# Reviewing an antibody Fv against the chaperone HtpG

This site on HtpG, the Hsp90-family chaperone of Pseudomonadota, poses a mixed chemical problem. Hydrophobic side chains share a helix with histidines, while nearby loops present backbone groups and an acidic side chain. A binder has to cover the nonpolar surface without leaving buried polar groups unpaired.

Target sequence: MKGQETRGFQSEVKQLLHLMIHSLYSNKEIFLRELISNASDAADKLRFRALSNPDLYEGDGELRVRVSFDKDKRTLTIADNGVGMNRDEVIDHLGTIAKSGTKSFLESMGSDQAKDSQLIGQFGVGFYSAFIVADKVTVRTRAAGDKPENGVFWESAGEGEYTVADITKNDRGTEINLTPA

Starting Fv: VH: QVQLQESGPGLVKPSETLSLTCTVSGGSIKNKGNSWGWIRQPPGKGLEWIGSISPFGYTNYNPSLKSRVTISVDTSKNQFSLKMNSMTAADTAVYYCARRSKLPDPNNPNKDYYALAYWGQGTLVTVSS VL: QSALTQPPSVSGAPGQRVAISCTGSSANFGPGNYIHWYQQLPRTAPKLLIYGNSNRPSGVPDRFSGSQSGTSASLVITGLQPEDEADYFCQSAKFFPPNEVFGTGTKVTVL

In silico complex, binder last:
């Protein structure tokens, strides 16, 4: 790994993580729906961009989302071959809060537990629901059309900080690994 | 069983900083679904919540104490800590650490509550010249 | 932030029923707030007695019951016993953002 650094989460991300973990409604399956939805959106983004730049498919136009479980490592993986992310996008999307949606989400919290858990999808903050089931979340991603050497590693154990680094990732797209408790 | 134990000085001089540590045993401080709190009780008086910290470093403080309180967690030592600046005689109290635990609603299996289910034994802190 | 109001003391003979009120503002009793009760025996740490307005943790006798309505909560002890002599505190706990407010405390005396 190259250019490894550790960063603190912004205050709003810490609030969001607290809410995801301390949800009064413990429907643990919601994380899978949210992560699959994000992977599907990443595939849709690539399809749209490829209308004007087919080379973004990199010779593999068969878009897919894969969910797998490694019984020996006890890890769950959600992977896509969609648009992926570069390092700046990873830091912006996984270390900070999307400006308007997340603020509105946080302003809506605390009035009704069932309503609060349903708001996750509405405001597009579903990635953080992974911490409902996982002690550690690892992301490996590489943006479509970028060099394999510009892959990005992101990891957090949910202790107020995350690690980001450059990696080589031959395939475009995003892989999320969940290490359960 | 989860156990909490306060440690730190029993005597603090006026204007100095109180530093207390709570050591957690029989469970991990990283356990999602819990948060960790400090509560104090002046001799012969009621309970006052000082603040709490979640496993992700999200802190909340009593507004009346917020300007001089810091709560932190050290996951490598399975501990969380309280620092309180500018101590005065009015801060003389028994200081408790506690775990804010996730507790199920017996009538709705998908609903949980969060209450201070585990407490340390408390440590008396006296502020005196 | 102001403590929740409780009577300073209540008393009863063994076998009697006593009730402890806990009152506050809409900020302490509105949606997303829950009332917990703690028992504190002399020279000991508080112990969770009632959570989520009315639920008993394992090991708490069914003679203890809690309720909440409007801006008021109540702890009721039926069949009062000598070991119930203690201080009792209500607590308003806000789900988000977390904020916890204790009541002023009530001393229960068994006559």

All structures and outcomes here are computed predictions, and none has been checked by experiment. Numbering is sequential along each chain.

Initially, aromatic residues from both antibody chains lie against target Q15 through H22, and CDR-H3 hydrogen-bonds to target S26.

## Heavy-chain P55A

Heavy-chain P55, in CDR-H2, only grazes target E159. The mutant ranks about level with the start, which remains the current lead. Alanine makes the same marginal contact, and light-chain F95 gains packing against target S23. The proline ring appears dispensable.

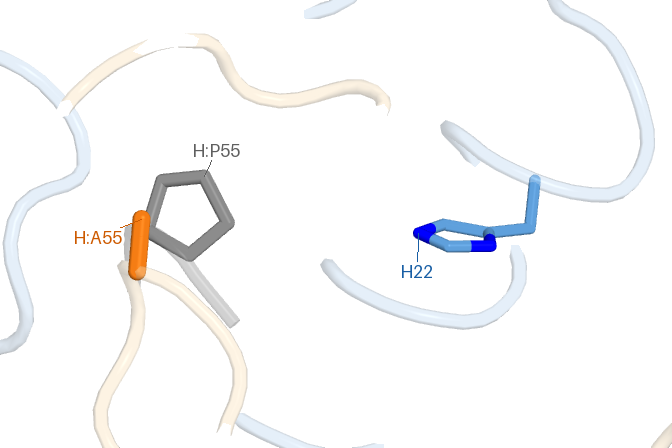
Heavy-chain P55A beside target H22, with the old side chain gray, the new one orange and target residues blue. Each close-up shows one of several predicted models, with close polar atoms joined by dashes; the text goes by what most predictions agree on, which may be fewer bonds.

## Heavy-chain P55A and D112H, light-chain F95L and P97S

P55A returns alongside a change to heavy-chain D112, which hydrogen-bonds to target S26. In CDR-L3, F95 rests against target L19 and H22, while P97 has no consistent contact. The combination ranks lower. It cannot be placed reliably on the target, so contacts do not reveal the cause.

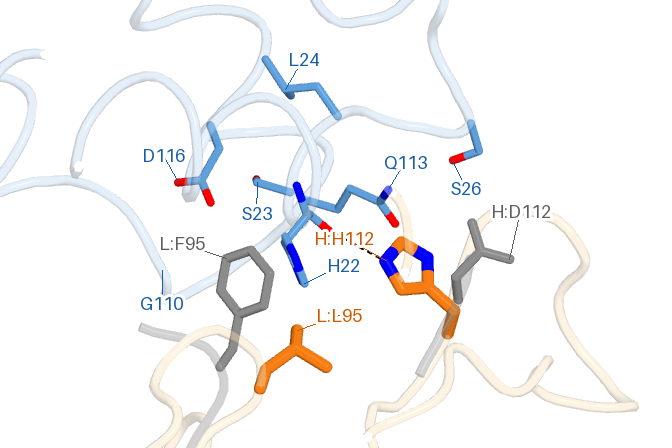
Light-chain F95L and heavy-chain D112H, with target H22, S23, L24 and S26.

## Heavy-chain K30M, G33S and Y114R, light-chain P31A

Heavy-chain Y114 lies against target H22 and hydrogen-bonds to its backbone. The other contacts are faint: heavy-chain K30 with target E159, heavy-chain G33 with target I21 and H22, and light-chain P31 with target S111. This mutant is expected to be a weaker binder. Its placement is uncertain, and losing the tyrosine's contacts is only one possible explanation.

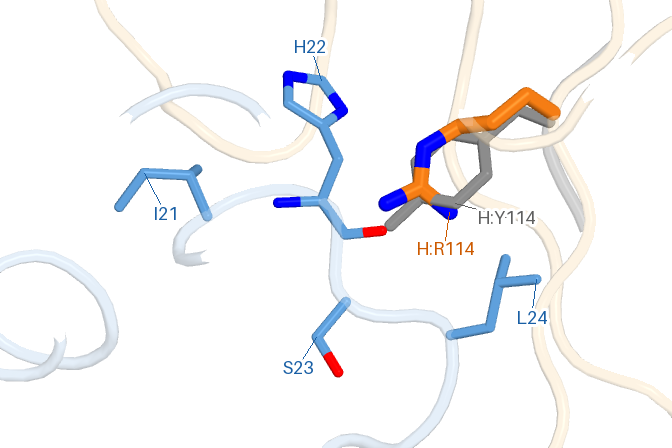
Heavy-chain Y114R, overlaid on the earlier pose beside target I21 through L24.

## Heavy-chain D112R

Here the CDR-H3 aspartate that bonds to target S26 changes alone. The mutant ranks far higher and becomes the current lead. Arginine packs against target L24 and S26, and its backbone hydrogen-bonds to that of L24. Heavy-chain K32 gains a backbone hydrogen bond to target H22, and light-chain F95 reaches target S23. The longer side chain probably seats the loop better, though the charge reversal may also contribute.

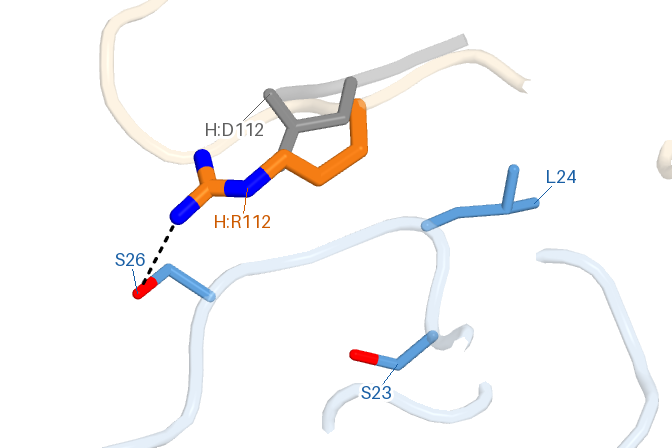
Heavy-chain D112R with target S23, L24 and S26.

## Heavy-chain F56T and R100T

Heavy-chain F56 covers target L17, I21 and G158, while heavy-chain R100 brushes target H18 and H22. A much weaker binder is expected, and no dependable pose emerges. Threonine is probably too small and polar for the hydrophobic patch, although neither substitution is tested alone.

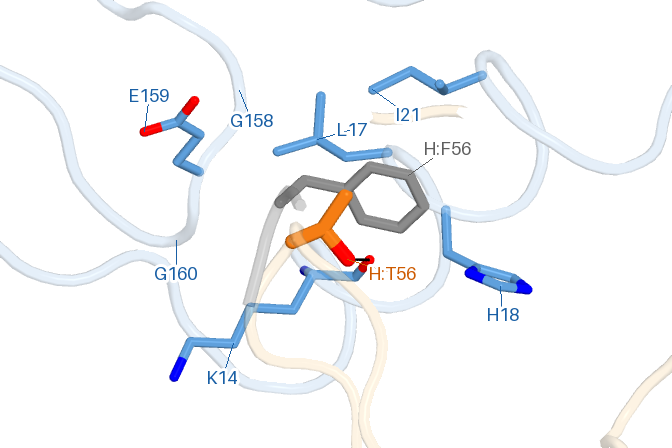
Heavy-chain F56T with target L17, H18, I21 and G158.

## Heavy-chain R112T, light-chain G32K

Heavy-chain R112 sits against target L24 and S26, whereas G32 in CDR-L1 has no lasting contact. The pair ranks far lower, with no trustworthy placement. Removing the helpful arginine is the likelier cause, but the added lysine cannot be excluded.

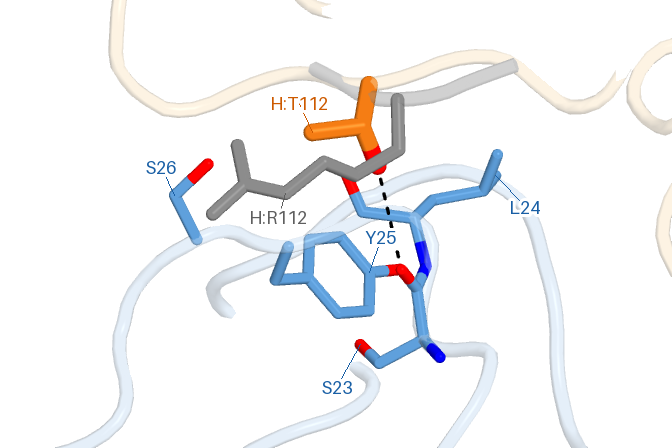
Heavy-chain R112T beside target S23 through S26.

## Heavy-chain G33Y, N110Y and Y114V, light-chain F96K

Heavy-chain G33 skims target H22, heavy-chain N110 shares a backbone hydrogen bond with target S26, and heavy-chain Y114 bonds to the backbone of target H22 and S23. Light-chain F96 covers target Q15, H18, L19 and G110. The ranking falls steeply, and the binding geometry is unresolved. Removing two aromatic contacts while adding bulk elsewhere may spoil the fit.

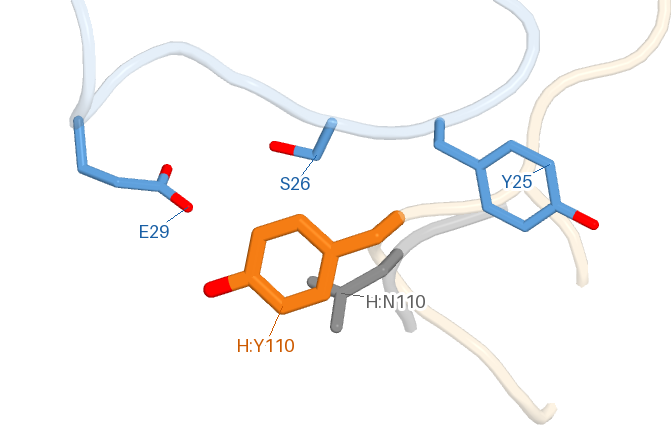
Heavy-chain N110Y, overlaid on the earlier pose near target Y25, S26 and E29.

## Heavy-chain S35E and Y114R

Both residues meet target H22, heavy-chain S35 faintly and Y114 through packing and hydrogen bonding. This mutant is expected to bind far more weakly. No reliable pose is available, but two new charges near one histidine may be hard to accommodate.

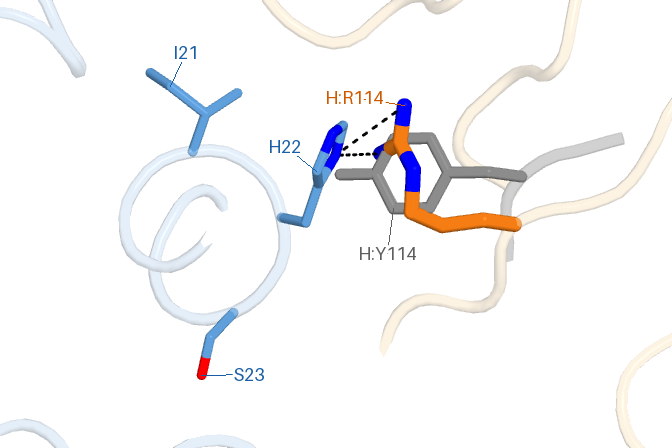
Heavy-chain Y114R with target I21, H22 and S23.

## Heavy-chain P55A and G57R

In CDR-H2, P55 lightly touches target H22, G158 and E159, and G57 just reaches target K14. The mutant ranks higher, so both substitutions join the current lead. Arginine forms a salt bridge with target E159 and packs against it and G160, although some packing on target Q15, H18 and S26 is lost. Since P55A alone was neutral earlier, the new charge pair probably explains the gain.

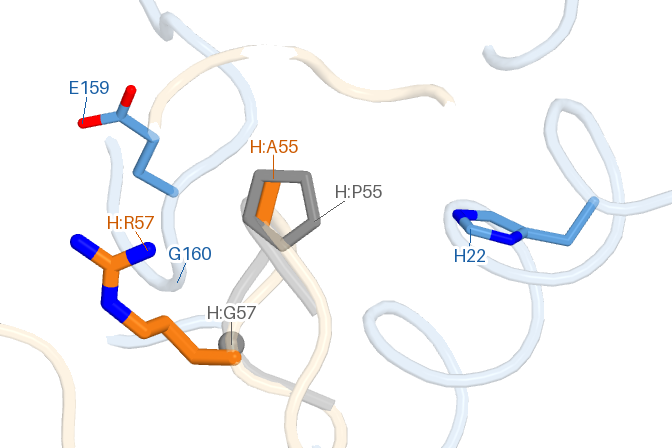
Heavy-chain G57R and P55A with target H22, E159 and G160.

## Heavy-chain A55N and Y114H

Heavy-chain A55 grazes target G158 and E159, while heavy-chain Y114 packs against target H22 and S23 and bonds to their backbone. The result ranks lower. Asparagine gains a hydrogen bond to target H22, and histidine keeps only the packing on that residue. Heavy-chain F56 and R57 also lose contacts. These losses may outweigh the gains, which include bonds from heavy-chain K32 to the backbone of target F131 and A134.

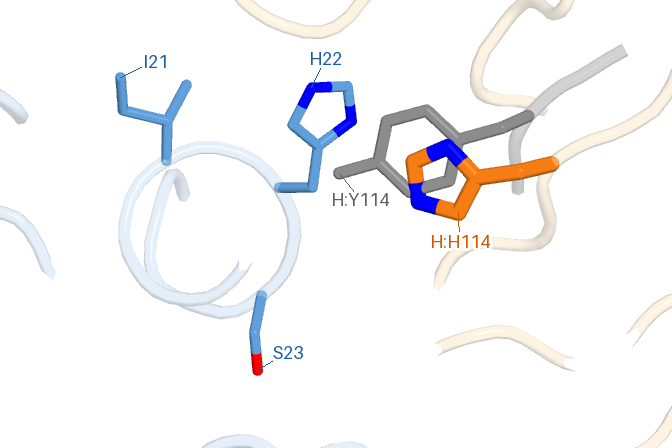
Heavy-chain Y114H with target I21, H22 and S23.

## Heavy-chain K30R, K102I and Y114D, light-chain F96Y

Heavy-chain K30 and K102 scarcely reach target E159 and I21, respectively, and heavy-chain Y114 holds target H22 and S23. Light-chain F96 lies against target H18, L19, L106 and G110. The mutant is expected to be a stronger binder, and all four substitutions carry forward.

The pose shifts. Heavy-chain R30 forms a salt bridge with target E159, heavy-chain I102 packs against target H22 and Y25, and light-chain Y96 hydrogen-bonds to target Q15. Heavy-chain D114 retains only packing on target H22. The gains plausibly offset lost polar contacts, including a salt bridge between heavy-chain K32 and target D135, but no single substitution can be credited.

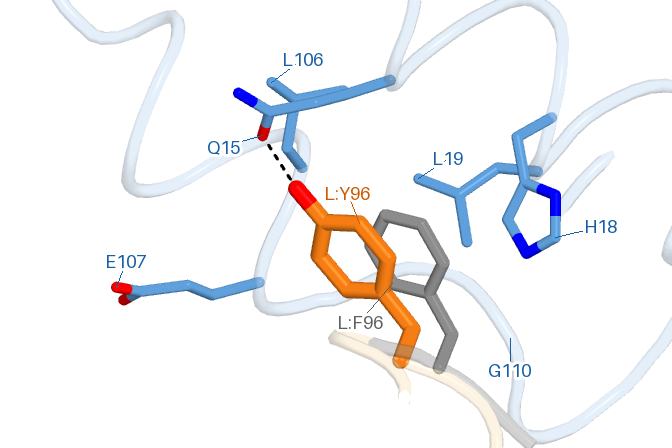
Light-chain F96Y with target Q15, H18, L19 and L106.

## Heavy-chain R57L, Y58E, P109S and Y113R

Heavy-chain R57 pairs with target E159, and its neighbor Y58 covers target K14, Q15 and H18. In CDR-H3, P109 brushes target S26 and Y113 has no regular partner. This set ranks far lower and yields no credible pose. Losing both the salt bridge and aromatic packing from CDR-H2 is a reasonable explanation.

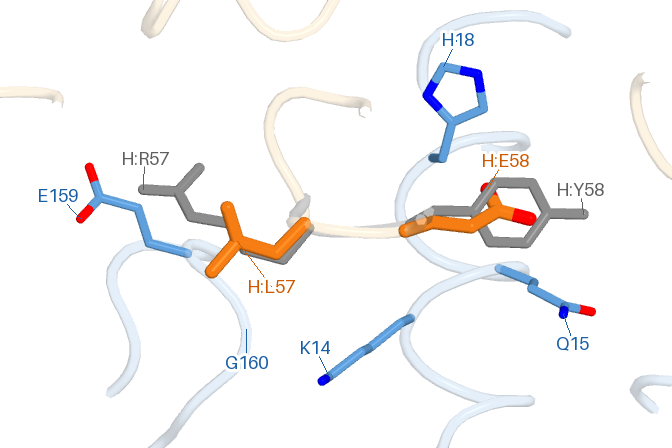
Heavy-chain Y58E and R57L with target K14, Q15, H18 and E159.

## Heavy-chain G33A, A55R, Y58H and N110L

Heavy-chain Y58 rests on target K14, Q15 and H18. Heavy-chain G33, A55 and N110 make glancing contacts with target I21, G158/E159 and Q113, respectively. Much weaker binding is predicted.

Yet the new arginine forms salt bridges with target D135 and E159, and alanine packs against target Y25. Histidine no longer covers target H18, light-chain Y96 loses packing on target Q15, and the bond to target A157 passes from heavy-chain K32 to R55. These contacts do not readily explain so large a drop.

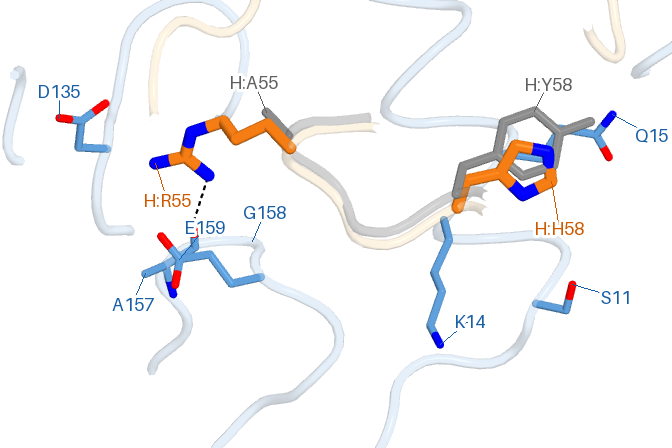
Heavy-chain Y58H and A55R with target K14, Q15, D135 and E159.

## Heavy-chain N108D, light-chain F95S

Heavy-chain N108 has no stable contact, and light-chain F95 covers target L19 and H22. The ranking is essentially unchanged, so the current lead stays. Aspartate remains unengaged, while serine keeps contact with target H22 and adds a backbone hydrogen bond to target H18. That bond, with new contacts from light-chain Y96 to target M109 and the L106 backbone, may compensate for the missing ring.

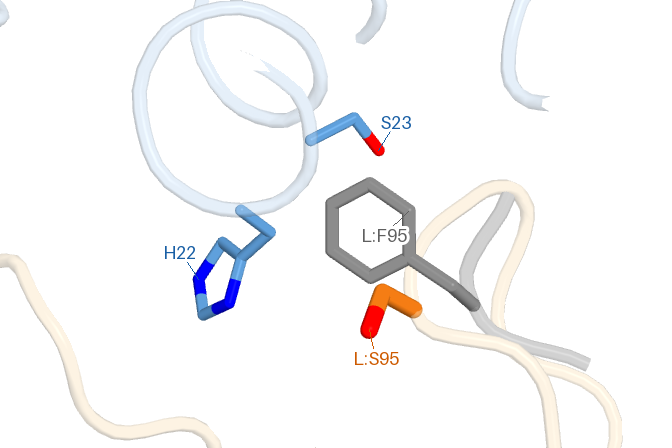
Light-chain F95S near target H22 and S23, with the old binder overlaid on the new pose.

## Heavy-chain K32Y, S54R and Y58W, light-chain Y96N

Heavy-chain K32 meets target I21 and the A157 backbone, heavy-chain S54 skims target H18, and heavy-chain Y58 covers target K14, Q15 and H18. Light-chain Y96 engages target Q15, L19 and L106. The mutant ranks far lower, and its position cannot be established. Crowding from three larger side chains, plus the lost light-chain ring, may be responsible.

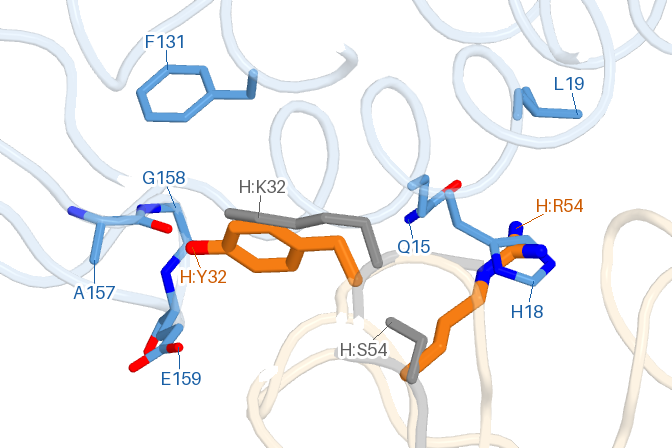
Heavy-chain K32Y and S54R, overlaid on the earlier pose near target H18, F131 and A157.

## The resulting design and what the site favors

The best design carries heavy-chain K30R, P55A, G57R, K102I, D112R and Y114D with light-chain F96Y. It ranks far higher than the start and has a confidently predicted interface.

Final Fv: VH: QVQLQESGPGLVKPSETLSLTCTVSGGSIRNKGNSWGWIRQPPGKGLEWIGSISAFRYTNYNPSLKSRVTISVDTSKNQFSLKMNSMTAADTAVYYCARRSILPDPNNPNKRYDALAYWGQGTLVTVSS VL: QSALTQPPSVSGAPGQRVAISCTGSSANFGPGNYIHWYQQLPRTAPKLLIYGNSNRPSGVPDRFSGSQSGTSASLVITGLQPEDEADYFCQSAKFYPPNEVFGTGTKVTVL

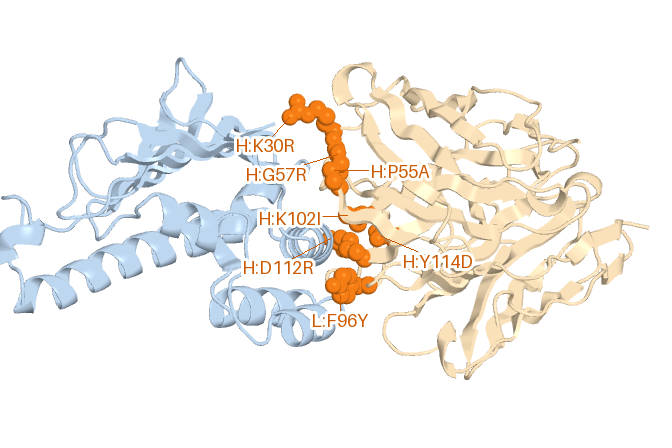
The final complex, with the target pale blue, the binder pale orange and substituted side chains as orange spheres.

The predictions favor aromatic coverage of the target helix: heavy-chain F56 on target L17, H18 and I21, heavy-chain Y58 on target K14, Q15 and H18, and light-chain Y96 on target Q15 and L19. Heavy-chain I102 extends the nonpolar packing to target H22 and Y25, and heavy-chain K32 spans target I21 and the A157 backbone.

They also favor arginine at heavy-chain 57, and possibly 30, facing target E159. Arginine at heavy-chain 112 has the clearest individual support; in the final pose it packs against target H22 and hydrogen-bonds to target S26.

Heavy-chain 55 accepts proline or alanine, and heavy-chain D114 and light-chain S95 are tolerated in the combinations tried. The predictions disfavor combinations that remove heavy-chain R57 or R112, replace heavy-chain F56 or Y58, or strip the ring from light-chain 96. Extra salt bridges alone do not ensure a higher rank.